The surface this nanobody covered on Paenibacillus holo-[acyl-carrier-protein] synthase was a patch of strands bordered by helices and loops. It mixed exposed leucines, isoleucines and a tryptophan with charged side chains, many of them acidic. All structures and binding effects described here were inferred by computation, and none was observed in an experiment.

Target sequence: MIYGIGNDVLETKRIRRILESDRRTSFINRLLTKKEQDLLFIRNKNELAYVSGRFAAKEAITKAFGCGIGKTIGFQDLEILPDEKGKPIVSLTEDAWQRLDLTGEQEYLIHLSISHQPAVAAAFAIVERIEKAAE

Starting nanobody: QVQLVETGGGLVQAGGSLRLSCATSGFLSRALEPGWYRQAPGKERELVASILIYGRKNYADSVKGRFTISRDNAKNTISLEMNSLKPDDTAVYYCNIKTGRGPRGDNWGQGTQVTVSS

Computed backbone of the complex, before any changes:
Amino acid sequence: MIYGIGNDVLETKRIRRILESDRRTSFINRLLTKKEQDLLFIRNKNELAYVSGRFAAKEAITKAFGCGIGKTIGFQDLEILPDEKGKPIVSLTEDAWQRLDLTGEQEYLIHLSISHQPAVAAAFAIVERIEKAAE
Amino acid sequence: QVQLVETGGGLVQAGGSLRLSCATSGFLSRALEPGWYRQAPGKERELVASILIYGRKNYADSVKGRFTISRDNAKNTISLEMNSLKPDDTAVYYCNIKTGRGPRGDNWGQGTQVTVSS
Repeated sequence: MIYGIGNDVLETKRIRRILESDRRTSFINRLLTKKEQDLLFIRNKNELAYVSGRFAAKEAITKAFGCGIGKTIGFQDLEILPDEKGKPIVSLTEDAWQRLDLTGEQEYLIHLSISHQPAVAAAFAIVERIEKAAE
Repeated sequence: QVQLVETGGGLVQAGGSLRLSCATSGFLSRALEPGWYRQAPGKERELVASILIYGRKNYADSVKGRFTISRDNAKNTISLEMNSLKPDDTAVYYCNIKTGRGPRGDNWGQGTQVTVSS
């Protein structure tokens, strides 16, 4: 069943200004996990598109949980890496699951889609609660 | 819930080889960084090797050049090829995956004993 839905759309010029400023390194370190930063350098990704997309994605995911980026789920609690086909796969820290009070027997799957245009980044997230099998 | 079963452990002489296999009940293709860990008696569990979903491999310094991790998403299997084994490699070896499926996303097997005699 659907636990929640979240969407975020942003203008990439906002991110570009940060990336062209002396705040670039601190912003990237706050927004991206180490593995997400490593992927940026390894794959020669367009930095603006990648950073903008990840910002939108993390906003969309936290909206789907109903909290937004903050105390319950921070940027560093979310890690988004592509699978073999480039599909974004999402992981949440154990601490964030605990703060959400979702540490029971129920399973959740986070679905994510990210779209890029030169001026706009958008992301859509669905949090699916998986029906548990009989014990 | 993902089930994990490690196989391939046993007793081997120093300098020998073993191949560990971890069969998962599914979802390996969604695991961000599956890996092998080990725990010797009286010590904390330590990372031995991991393989990121996009293929990058990471190794503990103590095993670099001797161990090779691989993943086969189609067979839901994670393998650890261990060569040039040393007595210090003696431990229970565990496989681990994180499925991204909520609070039960960090899944461990029961472990397989590796014993390296001098």

Numbering runs sequentially along each chain, without an antibody scheme. At the start, the binder's CDR1 and CDR2 loops lay over target L81 and I89 and the helix bearing K35, while CDR3 reached target W97, E107 and Y108. Each variant was built on the running best and compared with it.

The first mutation, D106E in CDR3, was predicted to be neutral and was not kept. The binder's aspartate sat near a like charge, target E94, and the longer glutamate left that pairing unresolved.

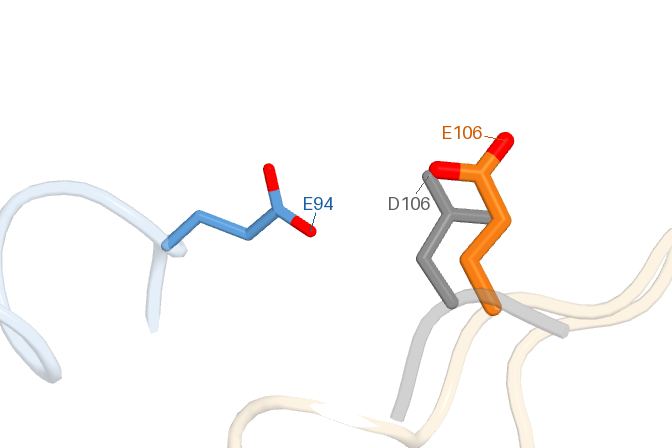
D106E beside target E94, with the old side chain in gray, the new one in orange and target residues in blue. In every panel, a dashed line is a polar contact in that particular model; only those that persist from model to model count as bonds in the text.

I53E, in CDR2, was predicted to diminish binding. The isoleucine had rested against target L81, D83 and I89, whereas the variant could not be placed reliably. A carboxylate probably suited neither the two hydrophobic neighbors nor the acidic one.

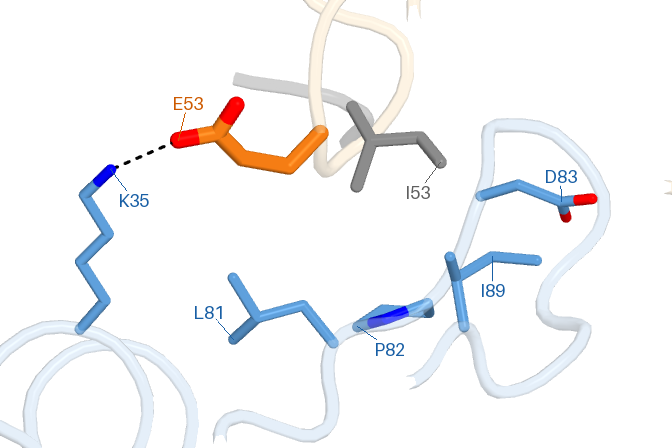
I53E among target K35, L81, D83 and I89.

The CDR3 variant G100E+R101T+P103F was predicted to be deleterious. Binder R101 had formed a salt bridge with target E107, and binder P103 had nestled against target W97, L102 and T103. No dependable pose emerged. Removing a positive charge and adding a negative one near an acidic surface may have hurt, though the mutations were not separated.

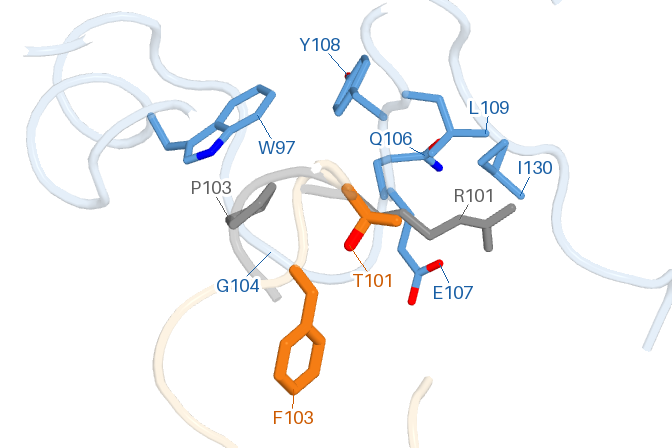
R101T and P103F near target W97, E107 and Y108.

P103W alone was predicted to leave binding about the same, so the starting design stayed. Like the proline, the tryptophan lay against target W97 and T103, but it lacked the contact with L102. The large ring evidently found room without offering an advantage.

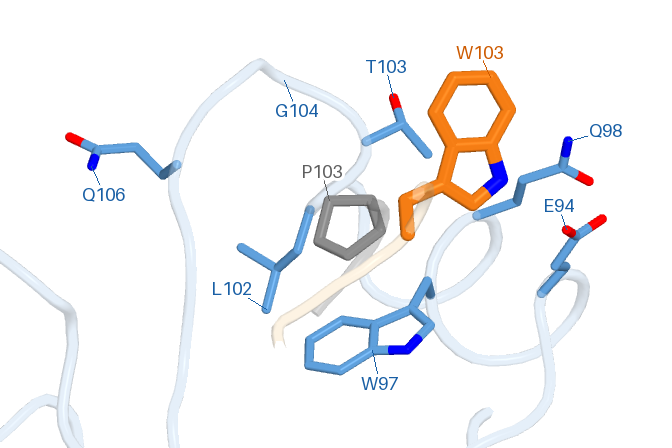
P103W with target W97, L102 and T103.

R30N+K57I+G100A was predicted to stabilize the complex and became the running best. In CDR1, R30 had leaned on target L109 while sitting near the positive target K87. Asparagine, which only grazed target D83, plausibly relieved that repulsion. Binder A100 brushed a wider patch than glycine had, including target I89, V90 and L109, while position 57 made no lasting contact either way. Elsewhere, some packing shifted and the binder's framework R71 gained a salt bridge with target E84. No single mutation could be given the credit.

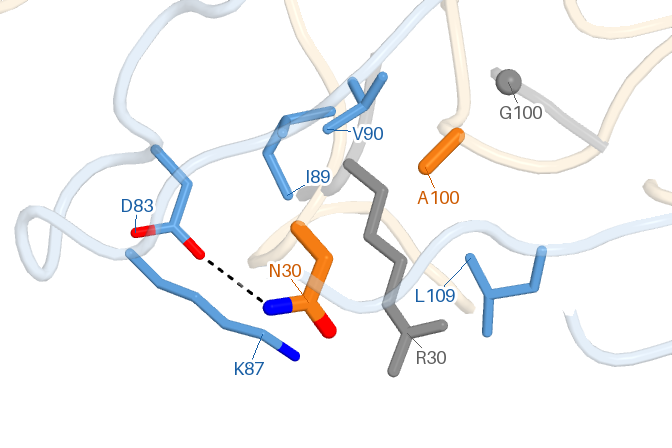
G100A and R30N with target D83, K87, I89, V90 and L109.

L32I+Y54L+R101P was predicted to be strongly deleterious, and its placement was uncertain. Binder L32 had covered target L81 and I89, while binder Y54 had lain against target L39, R43 and P82, hydrogen-bonding to R43. A leucine side chain cannot make that bond. Binder R101 touched the target only lightly at this stage, but proline may have distorted CDR3.

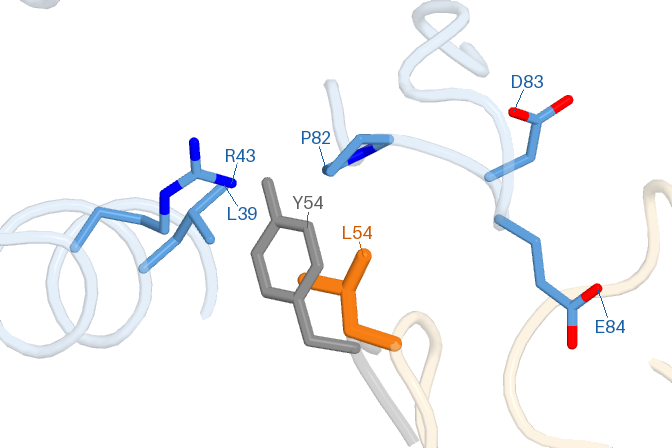
Y54L laid onto the earlier design's pose, near target L39, R43 and P82.

Next came P34M+N58Y+R104Y, which was predicted to boost binding and was carried forward. In CDR2, N58 had made no steady contact, but the tyrosine reached the target helix, lying against K35 and hydrogen-bonding to D38. In CDR3, R104 had bonded to the backbone of target G104, E105 and Q106; Y104 instead bonded to the backbone of target T103 and G104 and packed against both. Each tyrosine thus combined surface contact with a polar bond, a plausible source of the gain. Binder position 34 stayed off the interface, though replacing its proline could have acted indirectly.

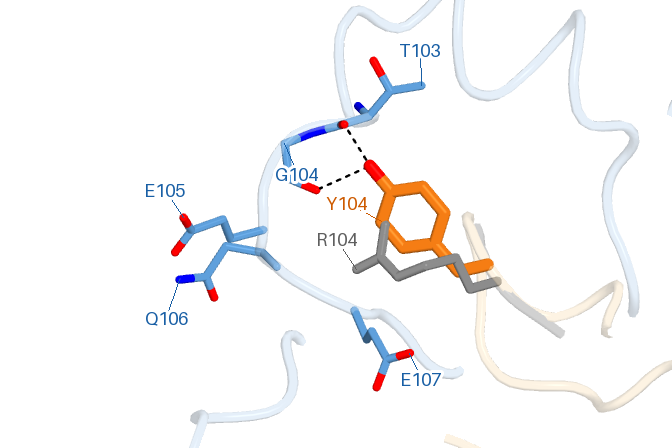
R104Y along the target loop from T103 to E107.

For Y54L+Y58F+Y104F, binding was predicted to diminish sharply, with no trustworthy pose. The variant stripped three hydroxyls from the binder, including that of Y58, the partner of target D38. It also removed the ring that had rested on target L39 and P82. Any of these losses could have mattered.

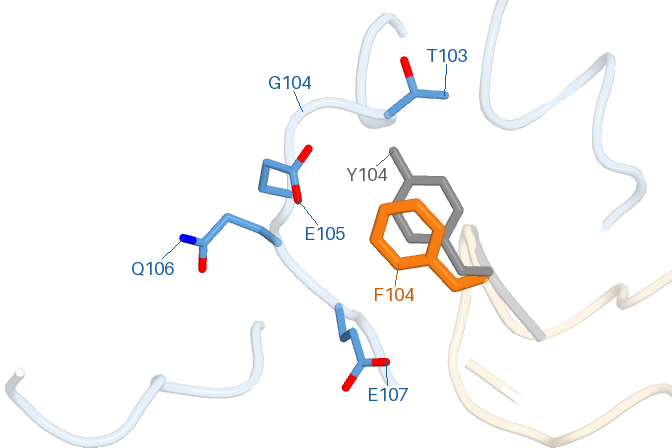
Y104F beside target T103, G104 and E105.

R56G+A100S+Y104R was predicted to destabilize the complex. Glycine gave up the packing of binder R56 against target I42, while serine made the same light contacts as alanine. The restored arginine bonded to the target loop's backbone and leaned on E105, but lacked the tyrosine's packing against target T103 and G104. Lost packing was a reasonable explanation, perhaps compounded by binder E33 now lying near the like-charged target E79.

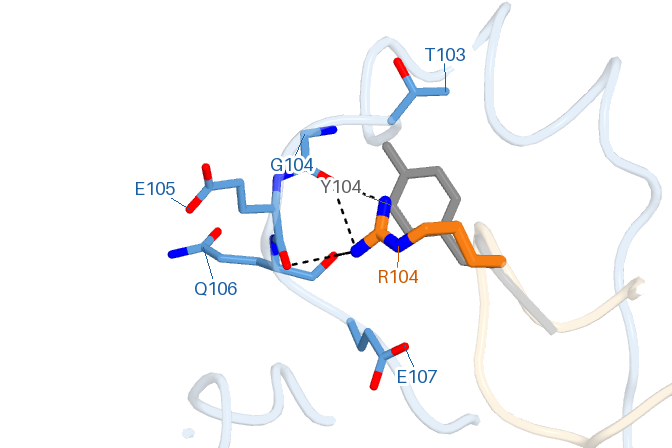
Y104R with target residues T103 through E107.

A large destabilization was predicted for E33Q+L52Y+P103M, whose position on the target was unresolved. Binder E33 had formed a salt bridge with target K35, which neutral glutamine cannot do, and tyrosine may have crowded the spot where binder L52 met target K35 and L81. Methionine replaced the proline lying on target W97, although that binder position had earlier tolerated tryptophan.

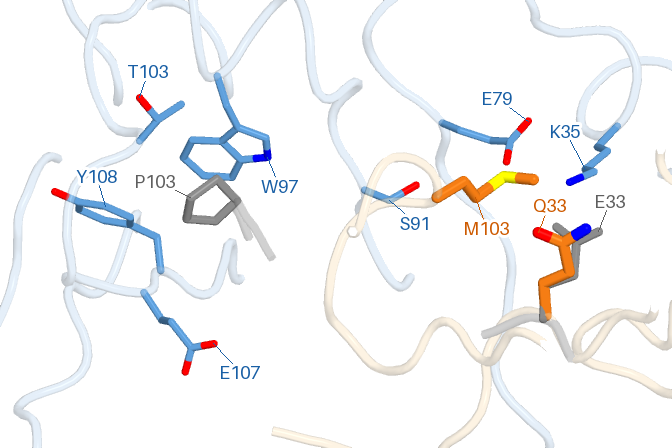
P103M and E33Q overlaid on the earlier design's pose, with target K35, E79, W97 and T103.

R101Y+P103L+Y104H was predicted to diminish binding greatly. It replaced three CDR3 contacts at once: the salt bridge to target E107, the proline against target W97 and the tyrosine along target T103 and G104. Without a reliable model of the new complex, the damage could not be apportioned.

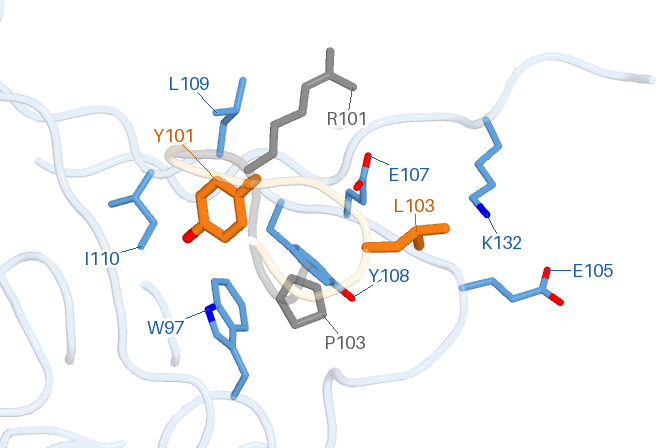
P103L and R101Y placed on the earlier design's pose, near target W97, E107 and Y108.

The single mutation G102L was predicted to be highly deleterious. This CDR3 glycine had formed a backbone-to-backbone hydrogen bond with target Y108, and with leucine the binder found no convincing pose. Glycine permits close approach and unusual backbone angles, so the branched leucine may have fitted poorly in this stretch of loop.

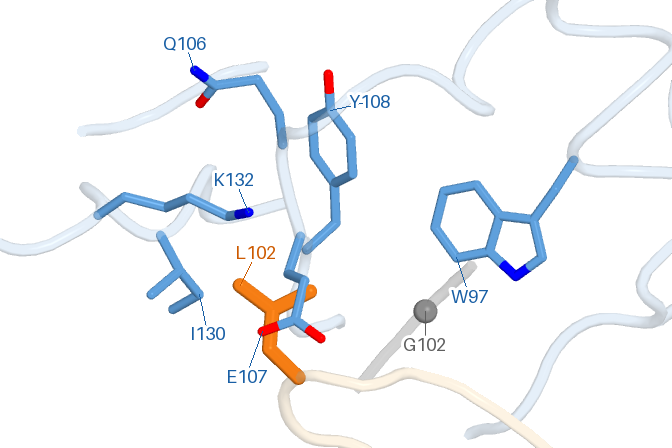
G102L superimposed on the earlier design's pose, with target W97, E107, Y108 and I130.

N30R+A100G+Y104R restored three starting residues and was predicted to destabilize the complex severely. Its contacts could not be assigned with confidence. It brought back the charge once seen near target K87, and removed both the methyl near target I89 and V90 and the ring on target T103 and G104. This suggested that at least one of the three earlier mutations mattered.

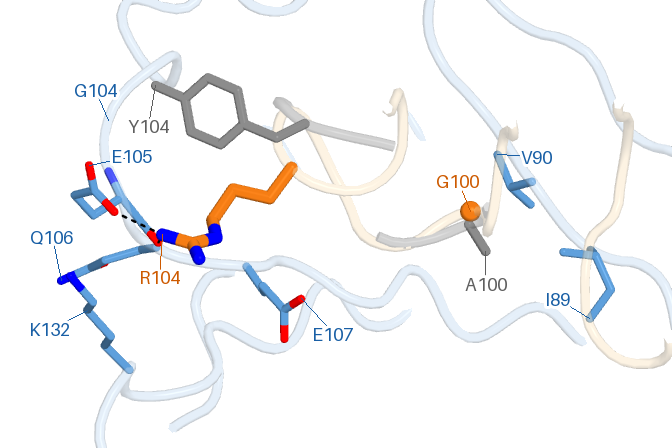
Y104R and A100G with target I89, V90, G104 and E105.

With L52E+I53L+G102R, the prediction was diminished binding. Binder E52 traded packing on target K35 and L81 for a salt bridge with K35, but binder E33 lost its own bridge to that lysine. Binder L53 added target L81, P82 and I89 to the isoleucine's contact with D83. Binder R102 kept the backbone bond to target Y108, paired with target E94 and lay against target W97, so a large side chain could fit there. Meanwhile, binder R56 and R101 lost their packing on target I42 and L109, respectively. With so much gained, the contacts did not readily explain the decline.

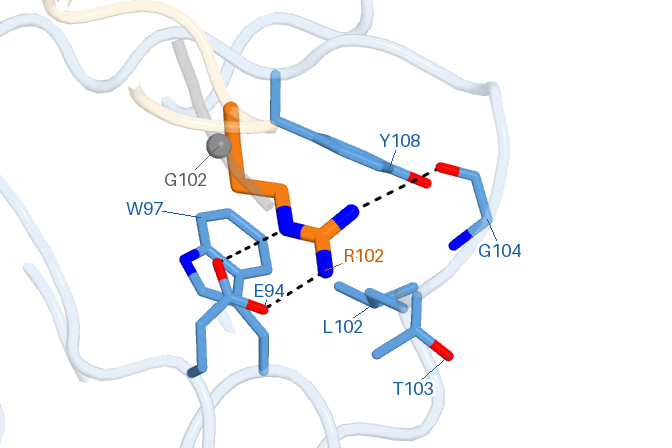
G102R among target E94, W97, T103 and Y108.

L32Y, in CDR1, was predicted to be beneficial and was kept. The leucine had rested on target I89. Tyrosine preserved that contact and extended to target S91, both packing against it and hydrogen-bonding to it. As the only mutation, it earned the credit, probably because a ring tipped with a hydroxyl matched a strand offering a hydrophobic and a polar side chain side by side.

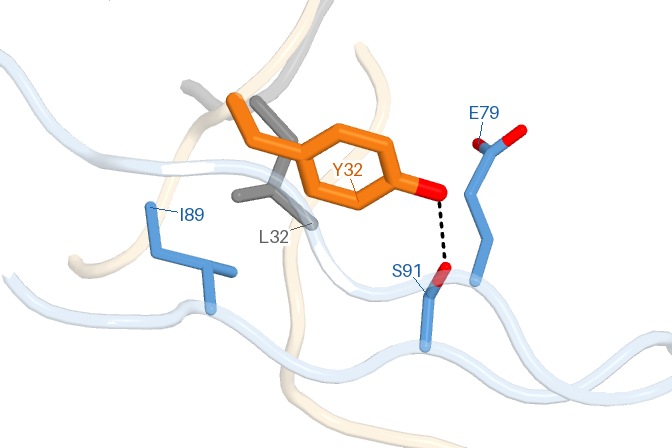
L32Y with target E79, I89 and S91.

That variant was the overall best. It carried R30N+L32Y+P34M+K57I+N58Y+G100A+R104Y, had a confidently modelled interface, and was predicted to bind far better than the starting design.

Final nanobody: QVQLVETGGGLVQAGGSLRLSCATSGFLSNAYEMGWYRQAPGKERELVASILIYGRIYYADSVKGRFTISRDNAKNTISLEMNSLKPDDTAVYYCNIKTARGPYGDNWGQGTQVTVSS

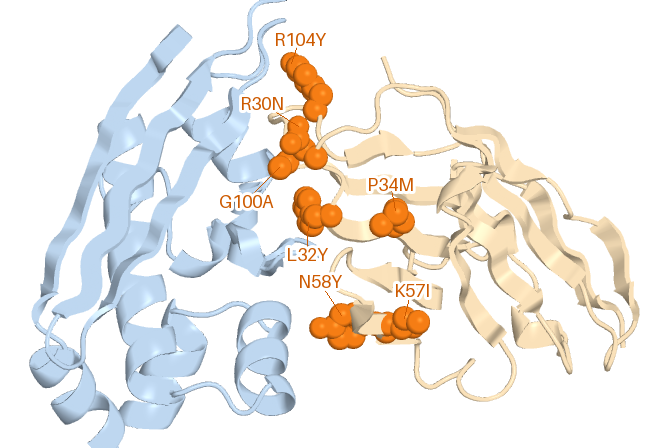
The final complex, with the target in pale blue, the binder in pale orange and the side chains that differ from the start as orange spheres.

Against this target, the predictions favored side chains that both pack and hydrogen-bond. The clearest case was binder Y32 on target I89 and S91. Binder Y58 on target K35 and D38, and binder Y104 on target T103 and G104, were supported only in combination with other mutations, as were the uncharged N30 and small A100.

The favored binder also matched charges, pairing its E33, R71 and R101 with target K35, E84 and E107, respectively. Its CDR2 kept hydrophobic residues at 52 and 53, with Y54 and R56 against the target helix. Its CDR3 kept glycine at 102, bonded to the backbone of target Y108, while position 103 accepted either proline or tryptophan against target W97. The predictions argued most directly against glutamate at binder position 53 and leucine at 102. More tentatively, they discouraged replacing the interface tyrosines or giving up established salt bridges, even in exchange for new contacts.